# Fitting a nanobody to the helical face of ClpS

The nanobody covered a mostly helical surface of ClpS, the ATP-dependent Clp protease adapter protein from Moraxellaceae. Methionines, leucines and valines lay there alongside a glutamate, a histidine and an arginine.

Target: MTNTKMHFLPTFKILPMLPCCHLDNDNEQDTDLLLAPELKTEEPQYFAVVLYNDDYTPMGFVVEVLMDCFQMPMVKALEVMLAVHREGRGVAGVYSRDIAETKSWAVNTAARKAGYPLLALVEPC

Starting nanobody: QVQLQESGGGLVQPGGSLRLSCAASGSISSFLFIGWYRQPPGKQREWVATIMEGGWLYYADSVKGRFAISRDNAKNTVYLQMNDLKPEDTAVYYCNAPSDDGESWGQGTQVTVSS

A model of the two together, with the target as the first chain:
């Protein structure tokens, strides 16, 4: 069962991959409501760890970090690695800020130790 | 359009061996990776093994230690050596090869393990 509704909250709605990363578009009207004090507290609760393609990191290393750092099954890791290769970027997972930062750091650290330029960034969802 | 053709399936007793072949109509070095999948009777297709450039090999837990994937670039063929076969290995076996802009599947080869 790869209905990975383990993307935990309904707001992740398994849309064509990325609409949840455009939640800002859905709430473009927040500033129109003049709710500035309350808008200060609406920072994102969830963050995507996104891997970026490069010409030097082996595809096998990408699969290894996805399985090791994100506990991905092999088939999911292959799908994410393909997305990185074909689209230039791929979402490895969605987490709270602290967890996303820890996983991004783990990927980048493993890549540097192996001598690869693989880049993982934390992006608001 | 590169096409894939599986062969080598058949009927075998438990404990036996088979070697499956996945022949490509073009160079297999143009694929990102090549994998074997199987569909047991009445079940969904499941992943079996994958081979990537650079010597990276992966196996499903259920076949680890019994199956070996390999490639022969000169013959444009990927192999799946299946040893110590069990009735649970009965399935149609497919090879699959994603590329930059798509993927290729073969038509499948039947493997039946029966006493």
């Amino acid at each position: 069962m790869t209905n990975t509704k383990m993307h935990f909250l309904p707001t992740f709605k398994i849309l064509p991959m990325l609409p949840c990363c455009h939640l800002d578009n859905d709430n473009e009207q927040d500033t129109d409501l003049l709710l500035a004090p309350e808008l200060k507290t609406e920072e994102p609760q969830y963050f995507a760890v996104v891997l970026y393609n490069d010409d030097y990191t082996p595809m096998g290393f990408v699969v290894e970090v996805l399985m090791d750092c994100f506990q991905m099954p092999m088939v999911k890791a292959l799908e994410v690695m393909l997305a990185v290769h074909r689209e230039g970027r791929g979402v490895a997972g969605v987490y709270s800020r602290d967890i996303a930062e820890t996983k991004s750091w783990a990927v980048n650290t493993a890549a540097r130790k192996a001598g690869y330029p693989l880049l993982a960034l934390v992006e608001p969802c | 359009q590169v096409q894939l053709q599986e062969s080598g399936g058949g009927l075998v007793q438990p404990g036996g061996s088979l070697r499956l072949s996945c022949a490509a109509s073009g160079s297999i070095s143009s694929f990102l990776f090549i994998g074997w999948y199987r569909q047991p009777p009445g079940k969904q297709r499941e992943w079996v093994a994958t081979i990537m450039e650079g010597g990276w090999l992966y196996y499903a837990d259920s076949v680890k230690g019994r199956f070996a994937i390999s490639r022969d670039n000169a013959k444009n063929t990927v192999y799946l050596q299946m040893n110590d076969l069990k009735p649970e290995d009965t399935a149609v076996y497919y090879c699959n090869a994603p590329s930059d802009d798509g993927e290729s599947w073969g038509q499948g080869t039947q493997v039946t393990v029966s006493s």

Numbering runs sequentially along each chain, without an antibody scheme. All structures and outcomes came from computation, not from an assay. Each mutant was compared with the parent sequence, the best design up to that point.

## CDR1 and the central helical surface

The first mutant combined L32V and G102R. Binder L32 had touched target M59 and H85, and the G102 backbone had hydrogen-bonded to target R86. For binding, the pair was predicted to be detrimental. V32 lost H85, R102 made no steady contact, and binder S99 lost its backbone bond to R86. A new salt bridge from binder D100 to R86 apparently did not compensate.

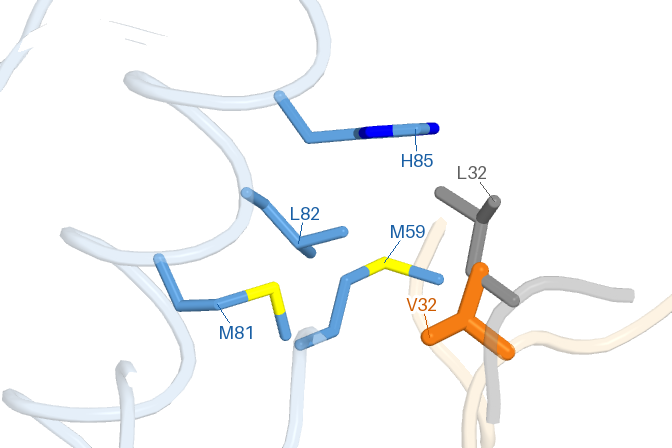
L32V is shown by target M59, M81, L82 and H85, with the old side chain gray, the new orange and target residues blue. Here and below, any dashes link polar atoms that lie close in one sampled model; some don't hold up in repeat predictions, and the text doesn't count them.

L32Y changed the same leucine, while T50H replaced a threonine that grazed target M74 and L78. Relative to the parent sequence, the modelled interaction was far weaker. Y32 gained a hydrogen bond to target H85 and H50 met L78, but binder W56 and Y58 lost target F61 and M67, respectively. The larger rings may have displaced the nanobody.

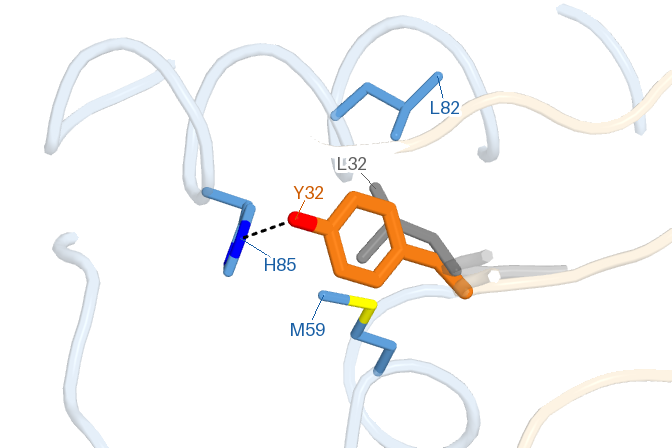
L32Y is shown by target M59, L82 and H85, with the old binder overlaid on the new pose.

T50L changed that threonine again, and M52W replaced a methionine resting on target M59 and V63. The prediction was a large regression. No reliable pose emerged, so crowding by two enlarged side chains was only a possible explanation.

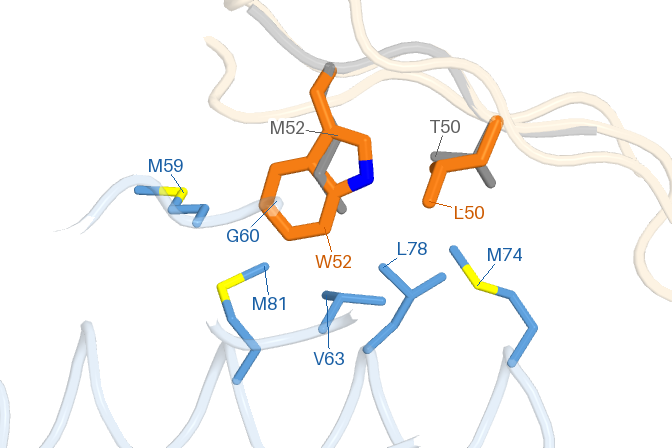
M52W and T50L are overlaid on the earlier pose by target M59, V63, M74 and L78.

## The aromatic contacts and CDR3

F33Y altered a ring lying against target L78, M81 and L82, and W56Y one against target G60, F61 and E64. The expected effect on affinity was detrimental. Y33 kept its partners, but Y56 retained only G60. Either the reduced packing or a hydroxyl in nonpolar surroundings could have been responsible.

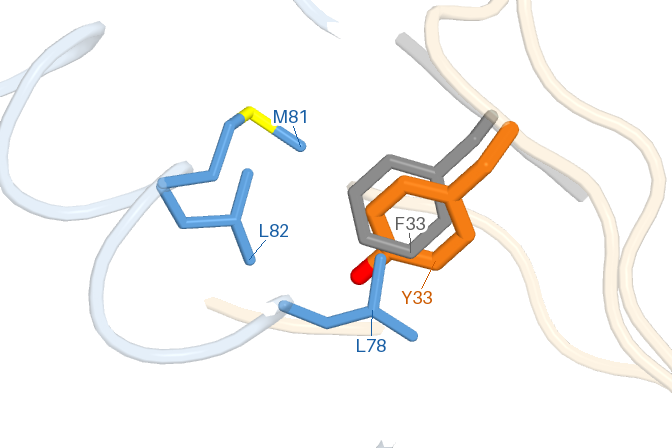
F33Y is shown by target L78, M81 and L82.

W56Y was next paired with P98F, at a proline touching target L82. This mutant was predicted to be about as able to bind as the parent sequence. Y56 met target G60 and E64, while F98 still touched only L82, suggesting that its extra bulk added little.

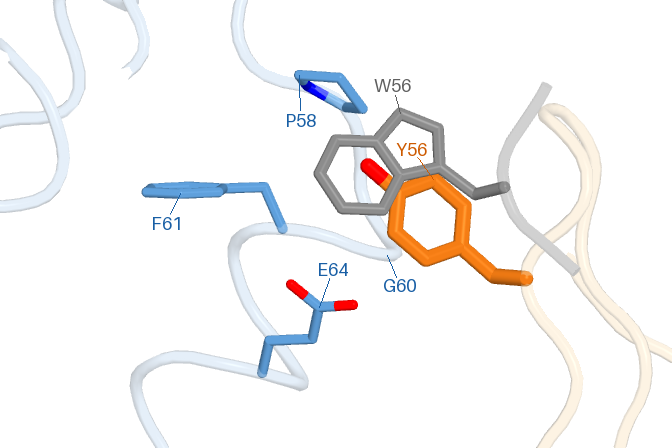
W56Y is shown by target P58, G60, F61 and E64.

T50V changed the lightly engaged threonine, and S99V a serine whose backbone bonded to target R86. All told, computed binding was essentially no different. V50 settled against target M74, and V99 kept the bond, presumably because it required no particular side chain.

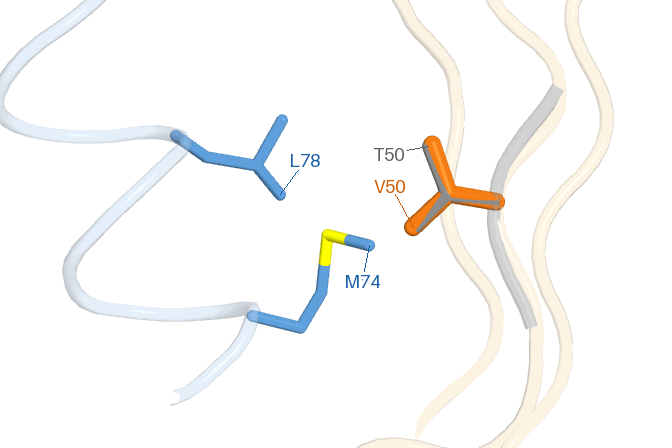
T50V is shown by target M74 and L78, with the old binder overlaid on the new pose.

W56Q and Y58H replaced neighbouring aromatics. Binder Y58 had hydrogen-bonded to the target's G60 backbone and E64, and leaned on its M67 and M74. For binding, the replacements were predicted to be severely detrimental. The nanobody could not be placed with confidence, perhaps because too much nonpolar surface had gone.

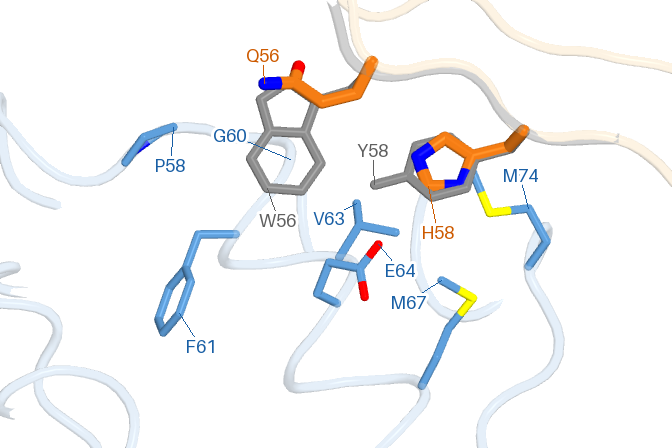
Y58H and W56Q are overlaid on the earlier pose by target G60, F61, E64, M67 and M74.

The starting design, still the parent sequence, then received W56Y with P98E, at the proline beside target L82. The modelled interaction became stronger. Y56 touched target G60 and F61, while E98 kept L82 and formed a salt bridge with target R86. Only position 98 distinguished this mutant from W56Y/P98F, so charge pairing was the likely advantage. Both replacements entered the parent sequence.

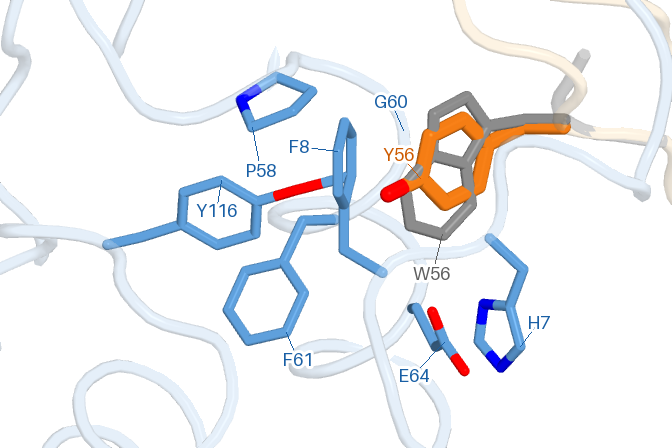
W56Y is shown by target P58, G60, F61 and E64, with the old binder overlaid on the new pose.

G55F changed a glycine with no steady contact, and E98K the glutamate paired with target R86. The computed result was a large regression. F55 found no stable partner, and K98 only brushed L82 and R86. Exchanging a salt bridge for like charges probably hurt, although losing glycine's flexibility may also have strained CDR2.

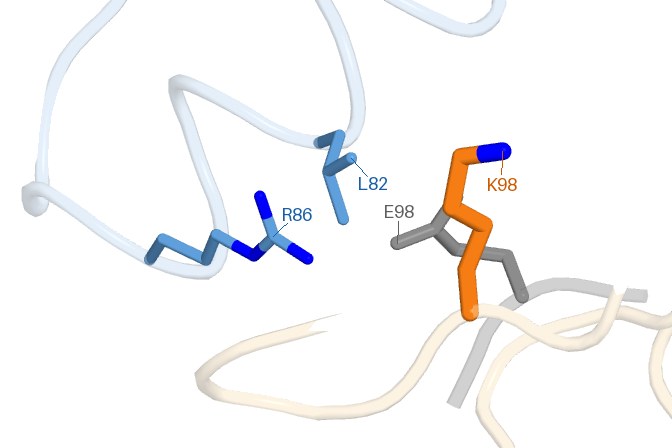
E98K is shown by target L82 and R86.

## CDR1 and CDR2 across the nonpolar patch

E53N changed a residue without steady contacts. It came with Y58L, at a tyrosine that now bonded to the target's G60 backbone and touched its V63 and M74. No appreciable effect on affinity was expected, and neither was kept. N53 skimmed target M59. L58 lost the bond but packed against V63, E64 and M74, and binder Y56 gained a hydrogen bond to E64, so gains may have balanced losses.

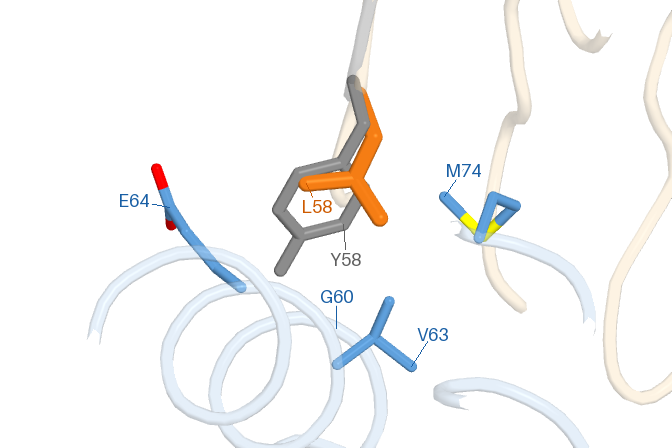
Y58L is shown by target G60, V63, E64 and M74, with the old binder overlaid on the new pose.

L32F and F33K changed the leucine on target M59 and H85 and the ring on target L78, M81 and L82. They were predicted to leave the nanobody far less able to bind. No dependable pose resulted. A charge facing the nonpolar patch was a plausible cause, as was bulk at position 32.

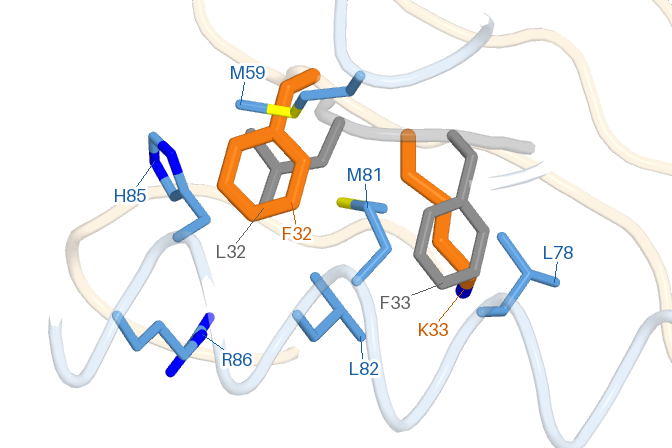
L32F and F33K are shown by target M59, L78, M81, L82 and H85.

F33R replaced the same ring, and Y56R the tyrosine over target G60 and F61. All told, modelled binding was far weaker. The pose was again uncertain, and arginine probably substituted poorly for aromatic packing at one or both sites.

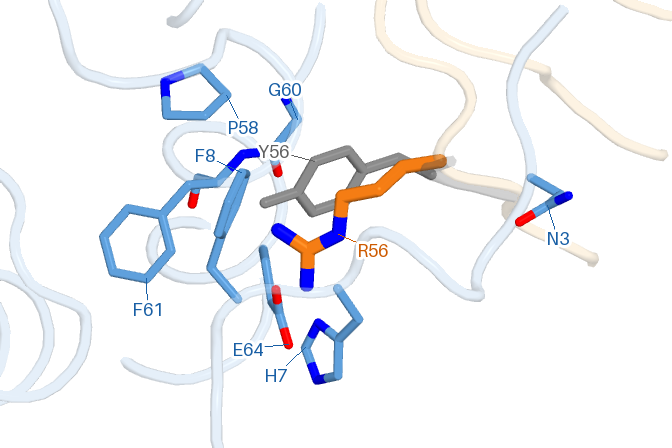
Y56R is overlaid on the earlier pose by target P58, G60, F61 and E64.

## CDR2 around target G60 and E64

M52F, at a methionine touching target M59, G60 and V63, was combined with Y58L, at the tyrosine bonded to G60. For binding, the pair was predicted to be beneficial. F52 kept the methionine's partners and reached target L78. L58 lay against target V63, E64 and M74, while binder Y56 gained target P58 and a hydrogen bond to E64. Because Y58L had been neutral beside E53N, fuller packing by F52 seemed the likelier cause, though it was never tested alone. Both replacements were carried forward.

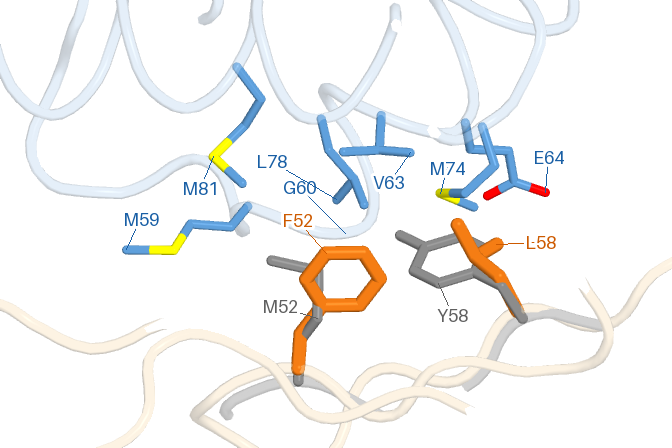
M52F and Y58L are shown by target M59, V63, E64, M74 and L78, with the old binder overlaid on the new pose.

L58H replaced that new leucine, and D100R an aspartate in faint contact with target R86. Relative to the parent sequence, the computed interaction was far weaker. H58 bonded to the target's G60 backbone but lost V63, and binder Y56 lost its bond to E64. R100 stayed marginally in touch with R86, so poorer packing and charge repulsion were both possible causes.

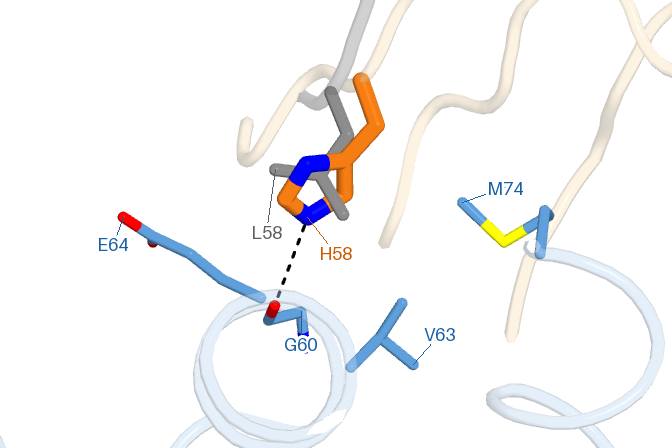
L58H is shown by target G60, V63, E64 and M74.

E53L changed a glutamate that grazed target M59, and Y56I the tyrosine bonded to target E64. The prediction was a regression from the parent sequence. L53 packed against M59, and I56 kept target P58, G60 and F61. Isoleucine's side chain cannot donate a hydrogen bond, a loss that may have outweighed the added packing.

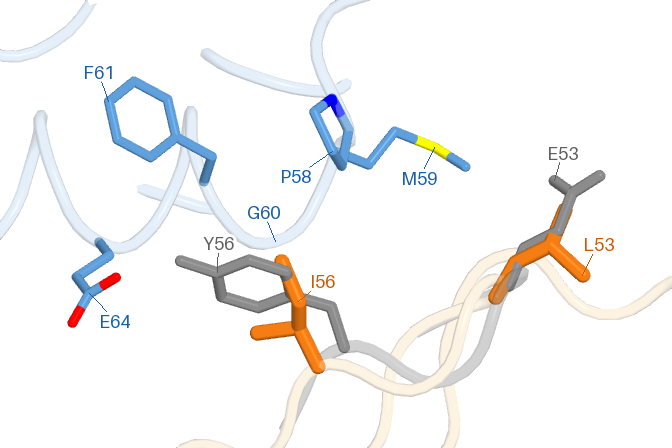
Y56I and E53L are shown by target P58, M59, G60, F61 and E64.

F52D replaced the ring spanning target M59, G60, V63 and L78, and L58F the leucine on target V63, E64 and M74. The mutant was expected to be less able to bind. F58 kept those partners and added G60, but D52 made only a hydrogen bond to the G60 backbone, and binder Y56 lost its bond to E64. Lost nonpolar packing at position 52 probably contributed.

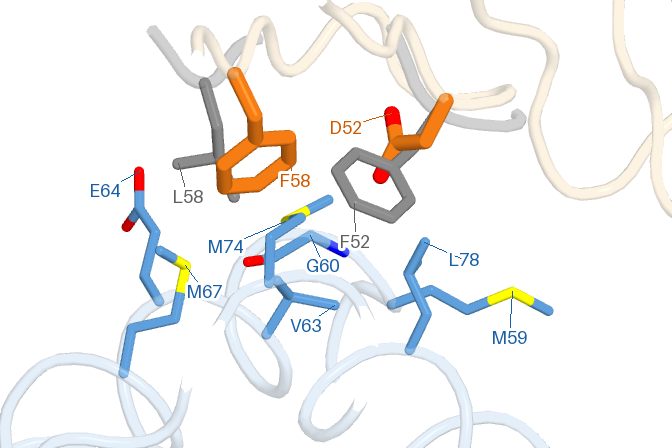
L58F and F52D are shown by target M59, G60, V63, E64, M74 and L78.

## The whole interface

The best design carried M52F, W56Y, Y58L and P98E. Its interface was modelled with confidence, and it was predicted to bind far better than the starting nanobody.

Final sequence: QVQLQESGGGLVQPGGSLRLSCAASGSISSFLFIGWYRQPPGKQREWVATIFEGGYLLYADSVKGRFAISRDNAKNTVYLQMNDLKPEDTAVYYCNAESDDGESWGQGTQVTVSS

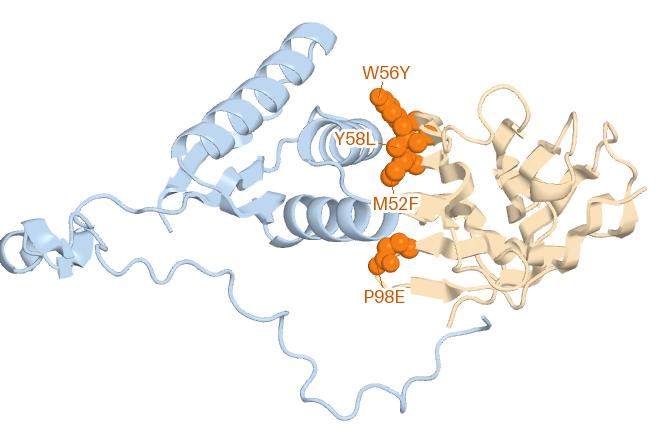
The final complex shows the target in pale blue, the binder in pale orange and the changed side chains as orange spheres.

The predictions favored a nonpolar centre. Binder F33 covered target L78, M81 and L82, binder F52 spanned target M59, V63 and L78, and leucine or tyrosine at binder position 58 met target V63 and M74. Binder L32 and the framework's Y37 and W47 completed the packing.

At the edges, they favored matched polar groups: a tyrosine at binder position 56 that both packed and hydrogen-bonded to target E64, and a glutamate at 98 that paired with target R86, supported by the backbone of binder residue 99.

Since replacements came in pairs, the warnings were less certain. The predictions argued against charges at binder positions 33 and 52, positive side chains near target R86, histidine at 58, larger residues at 32 and 50, and loss of the aromatic ring at 56.